# Reviewing nanobody substitutions against a GNAT family acetyltransferase

The target is a bacterial GNAT family acetyltransferase.

Target sequence: MYIVDHETANKRFLIRDNGAIAAEMTYVPSSPELYIVDHTLVDNAYRGQGLGDKLFKAMVEYARENGIKIIPLCPFAKGRFEHYSEDADVLNK

Starting nanobody, numbered sequentially along the chain: QLQLVESGGGLVQAGGSMRLSCAASRNTNNHVVGWHRQAPGKQRELVAKIVLEAGYYADSVKGRFTISRDNTKNTVYLQMNSLKVEDTAVYYCAARNFDTGDLYWGQGTQVTVSS

Modelled complex:
């Protein structure tokens, strides 16, 4: 079972497995209400297990709960917003 | 395809200032551009990056370092103030195309802060 941790100080959402970072999604706050998601990485050993989607959904839920809009610069995040139309409420238009 | 050339490094006394430049061979408007550093015996670490006019800074450099971009010169700058001996490292410029994910590195510039 993989748990997403939000390291606010490091501006990232991440998943660890036995202390090693299995996946991460990083952002840059443009303002308190606008985050730019600039990079998503899933370690090769962990690909094919939906870890990127877990990071994406955690980010979206955090944004929704905190009144934040997302600029999805990285290709993964762009693709997830295209795929999950229900998350358009936090997409910066 | 994209070449990055760092300059501006050298020797500086603690408490001093220095500005690094990262000249790109072409426009980097569709790139995240950042500075990383690697001290002897340590892993390379992100220092600062600039994304759509927004800057990110590692905690160790907040308030002392400023990243900026001049698109007319295809150049990203790192202004380093209040330098400490701990800032001694080779500083690398990196640019990642945020549409393709392609990552490019410069060859680095040495910064040495003497006490």
């Amino acid at each position: 079972m993989y748990i997403v941790d939000h390291e606010t100080a490091n501006k990232r959402f991440l998943i660890r497995d036995n202390g090693a970072i299995a996946a991460e999604m990083t952002y840059v706050p443009s303002s308190p209400e606008l985050y730019i998601v600039d990079h998503t990485l899933v370690d090769n050993a962990y690909r094919g297990q939906g870890l990127g989607d877990k990071l994406f959904k955690a980010m979206v839920e955090y944004a929704r709960e905190n009144g934040i809009k997302i600029i999805p610069l990285c290709p993964f995040a762009k693709g997830r917003f295209e795929h999950y139309s229900e998350d358009a409420d936090v997409l910066n238009k | 395809q994209l070449q990055l050339v760092e300059s501006g490094g050298g020797l500086v006394q603690a408490g001093g200032s220095m500005r690094l430049s990262c000249a790109a061979s072409r426009n980097t408007n569709n790139h995240v551009v950042g500075w990383h550093r690697q001290a002897p015996g340590k892993q390379r670490e992100l220092v600062a990056k600039i994304v759509l006019e927004a800057g990110y800074y590692a905690d160790s450099v907040k308030g002392r370092f400023t990243i900026s971009r001049d698109n007319t010169k295809n150049t990203v700058y790192l202004q380093m103030n209040s330098l400490k001996v701990e800032d001694t490292a080779v500083y690398y410029c990196a640019a990642r195309n945020f549409d393709t994910g392609d990552l490019y590195w410069g060859q680095g510039t040495q910064v040495t802060v003497s006490s």

All structures here are modelled, and the effects on binding are estimates from those models that no experiment has tested.

## CDR3 and CDR2 at target H39, I36 and L73

The R96S substitution is predicted to reduce affinity relative to the starting design, which is the reference until a mutant improves on it. The binder's R96, in CDR3, lies against target H39, whereas the serine mutant cannot be placed reliably on the target. Serine probably lacks the reach to cover the histidine ring as arginine can.

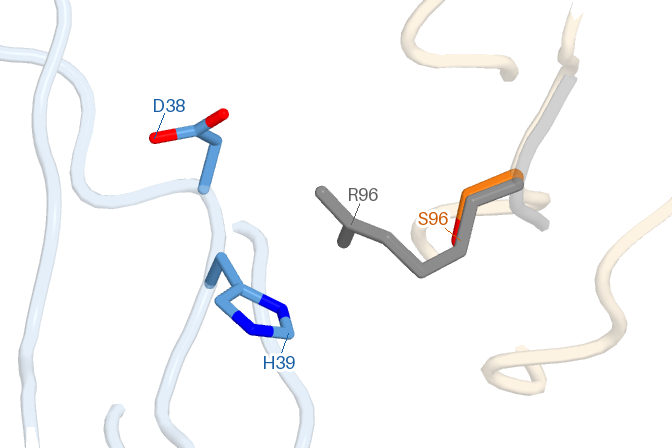
R96S beside target D38 and H39, with the old side chain in gray, the new one in orange and target residues in blue. These views use one predicted model apiece and draw its polar contacts as dashes; the text follows the consensus of the predictions, so the two can differ.

For the V51Y+F98P mutant, the computed strength of binding shrinks. In the reference, CDR2 residue V51 rests on target V28 and I36, and CDR3 residue F98 rests on target L73. The mutant yields no dependable model of the complex. Tyrosine may crowd the first patch and proline may distort CDR3, but this pair cannot show which is responsible.

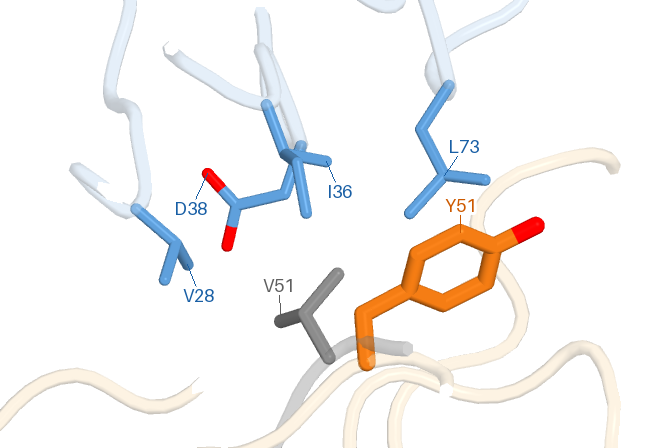
V51Y with target V28, I36, D38 and L73.

If Y57E+F98V is made, the nanobody is expected to bind the target better. V98 keeps the contact that phenylalanine makes with target L73 and also reaches C74, while CDR2 position 57 has no consistent contact as either tyrosine or glutamate. Elsewhere, binder V32 now meets target D38, binder K49 meets target V28, and binder Y56 forms a hydrogen bond to the backbone of target A9. The salt bridge from binder D99 to target K78 is lost.

A smaller hydrophobic residue at 98 may let the whole binding face settle differently, although the gain cannot be assigned to either substitution alone. Both are carried into the new reference.

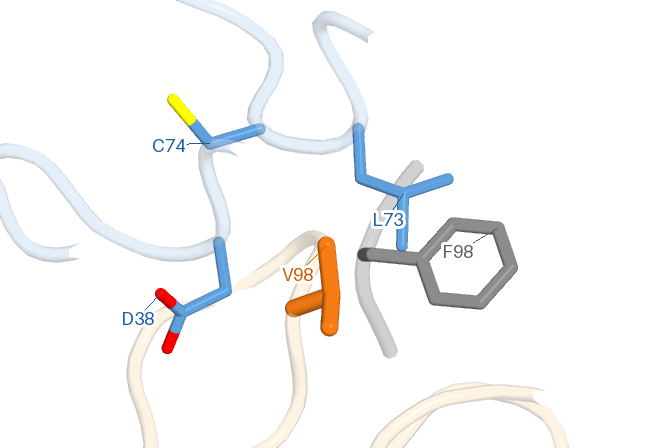
F98V with target D38, L73 and C74.

## CDR2 on the strands bearing target V28, S30 and I36

Mutant V51K behaves in the model as a severely compromised binder. Valine's contacts with target V28 and I36 give way to a complex with no trustworthy arrangement. A plausible reason is that lysine brings a long, charged side chain to nonpolar residues that cannot compensate for stripping away its water.

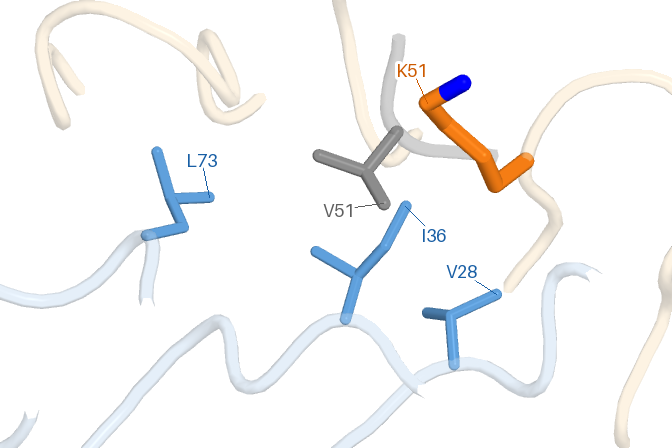
V51K with target V28, I36 and L73.

The predicted outcome of V51L is a greatly destabilized complex. Leucine preserves the hydrophobic character that suits target V28 and I36, yet the binder's placement again becomes uncertain. This suggests that shape matters as well as polarity: valine is compact and branches next to the backbone, while leucine carries its bulk farther out.

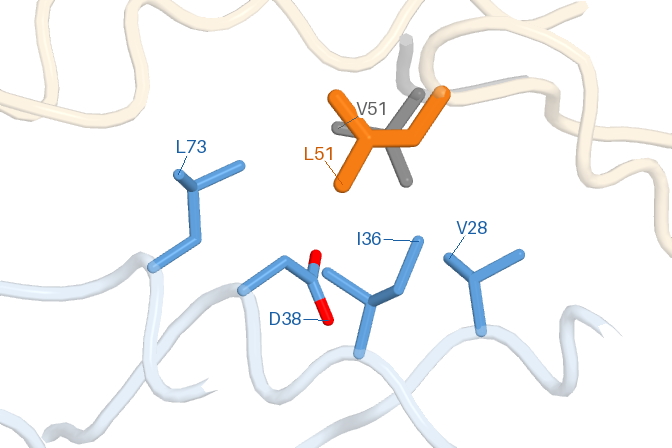
V51L with target V28, I36, D38 and L73.

The expected effect of A54M is that binding gets weaker. Alanine in this CDR2 position sits against target S30, and methionine keeps that contact while extending to I36. However, binder Y56 loses its hydrogen bond to the backbone of target A9. The longer side chain may displace the loop enough to outweigh the extra hydrophobic contact, and the reference keeps A54.

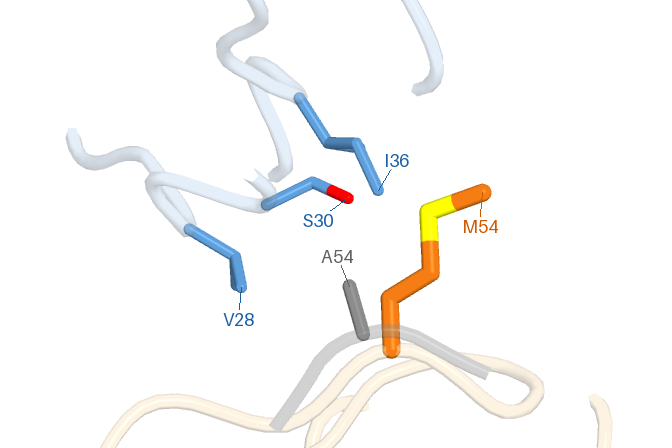
A54M with target V28, S30 and I36.

## Binder contacts at target H39, L73 and K11

The R96S substitution, now made on the reference containing Y57E+F98V, sharply reduces predicted affinity. Arginine still lies against target H39 in this reference, and serine again leaves the bound geometry unresolved. The loss in both backgrounds suggests that the rearranged interface continues to depend on the arginine.

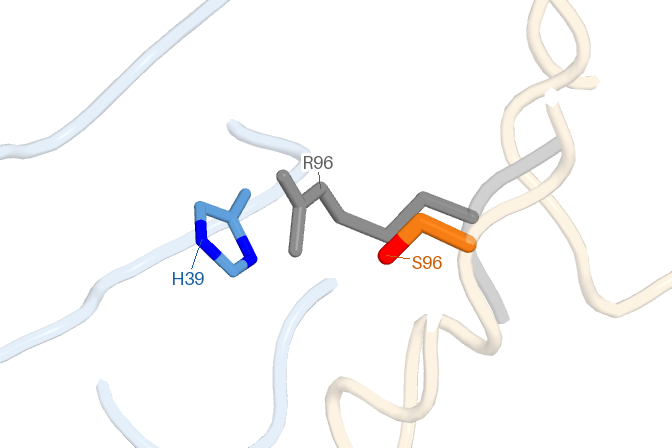
R96S with target H39.

For the L52H+Y56H mutant, the modelled strength of binding drops. At CDR2 position 52, histidine touches target L73 as leucine does. At 56, histidine stays against target K11 and adds P29, but lacks tyrosine's hydrogen bond to the A9 backbone. A polar ring may be a poorer partner for target L73, though the effects of the two substitutions cannot be separated. Neither is kept.

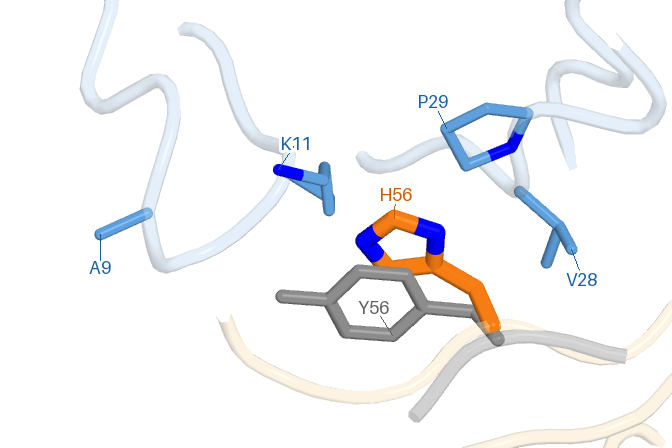
Y56H with target A9, K11, V28 and P29.

If R96Y is made, the nanobody is predicted to bind far worse. An aromatic ring could in principle stack on target H39 in place of arginine, but no convincing complex emerges. Since both a small residue and a large aromatic one fare poorly, the position probably relies on some combination of arginine's reach, flexibility and charge.

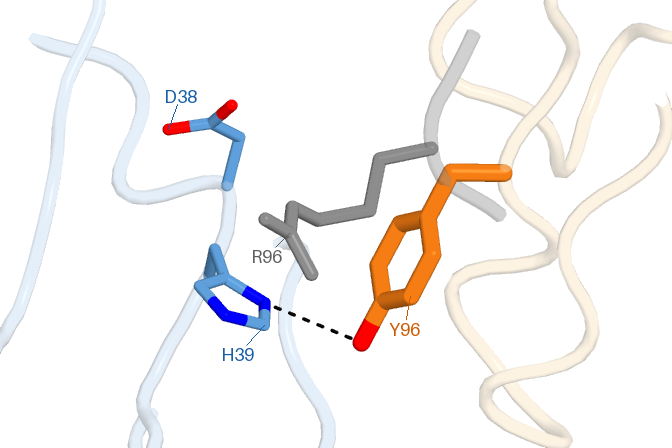
R96Y with target D38 and H39.

Mutant Y56A behaves as an improved binder in the prediction. Alanine remains against target K11 while giving up the hydrogen bond to the backbone of target A9, so the contacts alone do not explain the gain. Accommodating the ring may cost more than that bond returns. The result also cautions against blaming the same lost bond for the A54M and L52H+Y56H outcomes. A56 joins the reference.

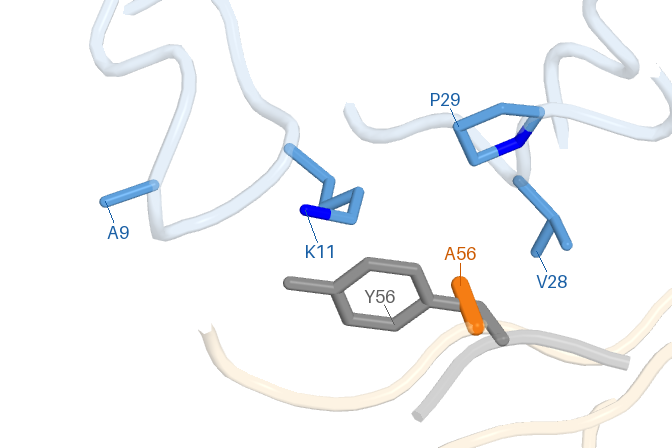
Y56A with target A9, K11, V28 and P29.

## Around target D38 and P75

The computed outcome of V32T is a more stable complex. Valine in this CDR1 position presses against target D38, and threonine, which is nearly the same shape, keeps that contact and adds a hydrogen bond. Binder K49 meanwhile loses its salt bridge to the same aspartate. A hydroxyl probably suits the neighbouring carboxylate better than a methyl group does, by enough to favor the exchange. T32 is carried forward.

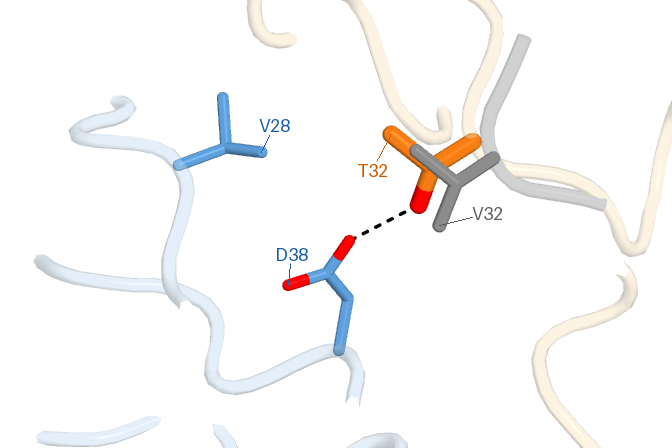
V32T with target V28 and D38.

The predicted effect of D99F is that binding gets neither appreciably stronger nor weaker. Aspartate in this CDR3 position only grazes target P75, in a helix, while phenylalanine lies firmly against it. Aromatic rings often pair well with proline, but the added contact brings no evident benefit here, so the reference retains D99.

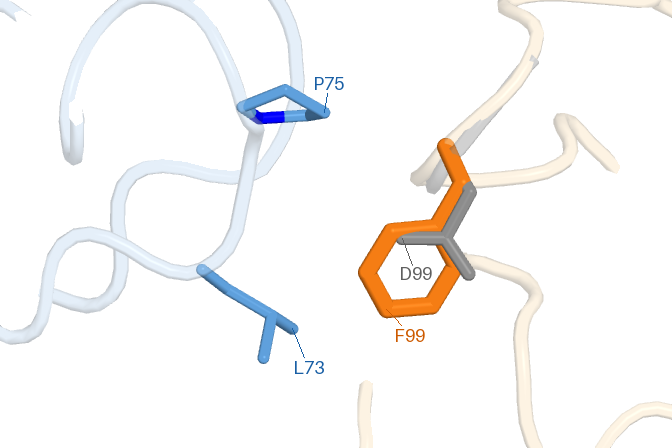
D99F with target L73 and P75.

The K49Y substitution greatly reduces modelled affinity for the target. Even without its salt bridge, CDR2 residue K49 lies along target K11 and V28 and forms a hydrogen bond to the backbone of Y27. With tyrosine, the binder finds no well-defined position. A rigid ring presumably cannot follow the path of lysine's slender chain or put a hydrogen-bond donor in the same place.

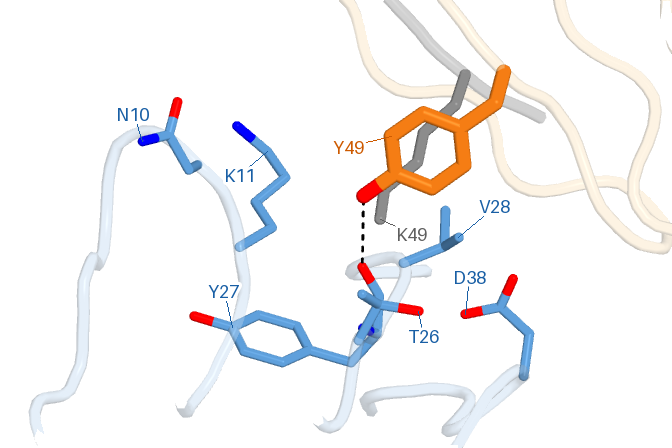
K49Y with target N10, K11, T26, Y27, V28 and D38.

## The rim near target K11 and K78

For the E57Q mutant, the predicted strength of binding declines. Both side chains only brush target K11, and the mutant also loses the close packing of binder T32 against target D38. Glutamine is similar in size but uncharged, so it may forfeit a longer-range attraction to the target lysine. With so little direct contact, that explanation is tentative. E57 stays.

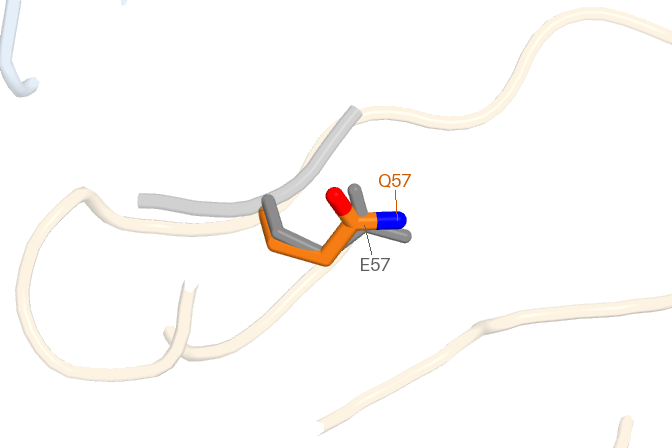
E57Q, with no target residue near enough to be drawn.

If D99E is made, the nanobody is expected to bind about equally well. The longer acid skims target L73 and K78 as well as P75 without forming a salt bridge, and binder V98 loses its contact with target C74. Together with D99F, this suggests that position 99 is a tolerant site at the edge of the interface. The reference is unchanged.

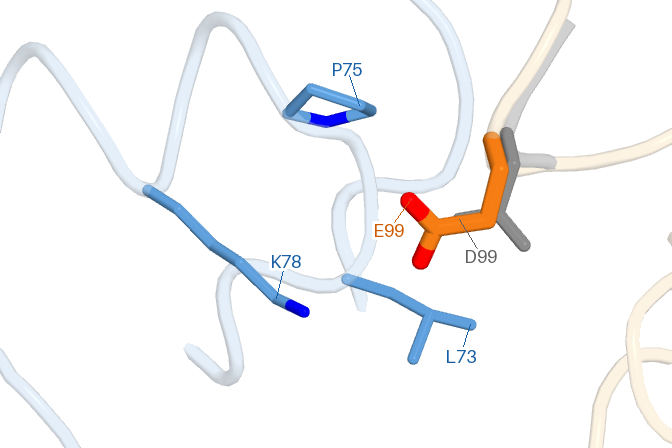
D99E with target L73, P75 and K78.

## CDR2 beside target V28 and P29

Mutant V51W is modelled as a badly compromised binder. Where valine fits against target V28 and I36, tryptophan leaves the complex without a credible structure. Its bulky rings probably exceed the available space, a reading consistent with leucine, lysine and the tyrosine-containing double mutant, all of which enlarge this side chain.

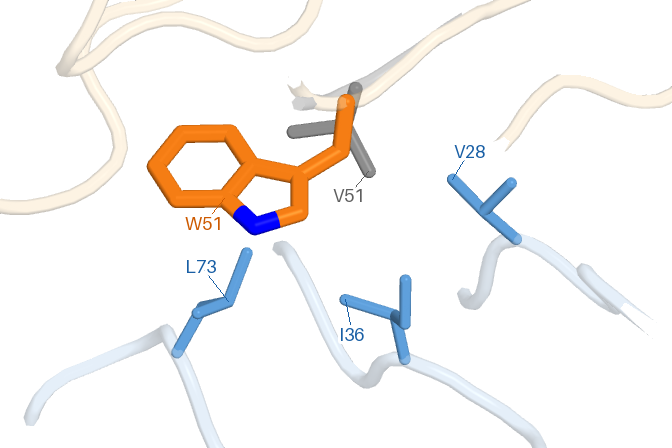
V51W with target V28, I36 and L73.

The predicted outcome of A56L is a complex of essentially unchanged stability. In the current reference, alanine touches target K11 and P29, while leucine touches only K11. Binder V51 gains contact with target D38, and binder L52 with target I36. In return, binder T32 no longer packs against target D38, and binder K49 loses both its contact with target K11 and its hydrogen bond to the Y27 backbone. These changes appear to cancel, and A56 is retained.

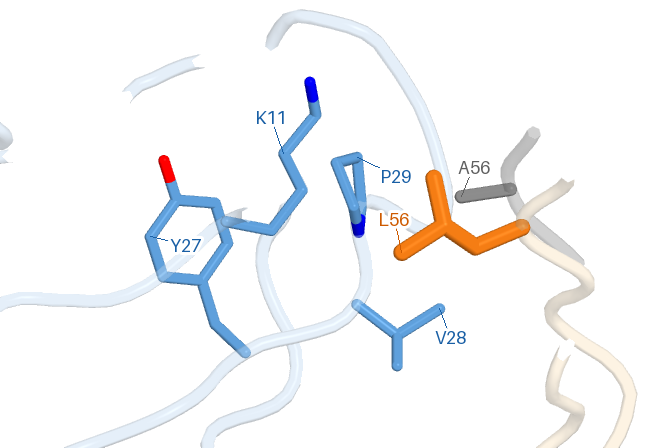
A56L with target K11, Y27, V28 and P29.

## The interface as a whole

The best design of the series is V32T+Y56A+Y57E+F98V. It is predicted to bind far better than the starting nanobody, and its interface is modelled with confidence.

Final sequence: QLQLVESGGGLVQAGGSMRLSCAASRNTNNHTVGWHRQAPGKQRELVAKIVLEAGAEADSVKGRFTISRDNTKNTVYLQMNSLKVEDTAVYYCAARNVDTGDLYWGQGTQVTVSS

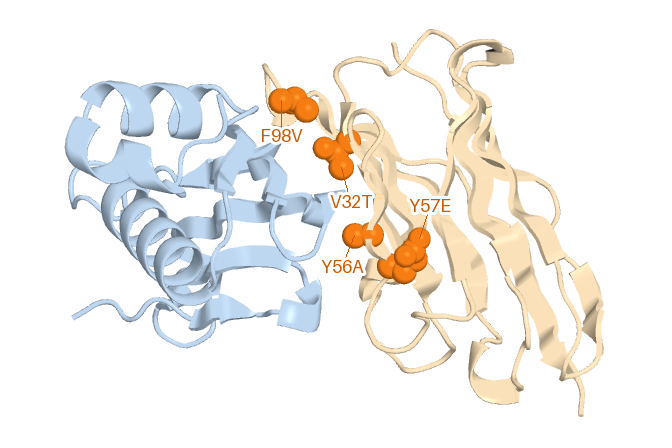
The whole final complex, with the target in pale blue, the binder in pale orange and the side chains that differ from the start as orange spheres.

The predictions favor compact nonpolar side chains against the target's strands and neighbouring loop. The clearest case is binder V51 on target V28 and I36, where even leucine is strongly disfavored. Alanine is preferred to methionine at binder position 54, beside target S30. At binder position 56, by target K11, alanine is preferred to tyrosine, and leucine does about as well as alanine. Binder L52 and V98 cover target L73, with V98 also reaching C74, although the evidence for both comes from paired substitutions.

Among polar residues, the models favor binder T32 as a small hydrogen-bond partner for target D38, binder K49 reaching the backbone of target Y27, and binder R96 against target H39. At the rim, binder position 57 does better with glutamate than glutamine, while position 99 accepts aspartate, glutamate or phenylalanine. The predictions argue most strongly against enlarging V51, replacing R96 with serine or tyrosine, and placing tyrosine at 49. They also give no reason to add bulk simply to gain another contact.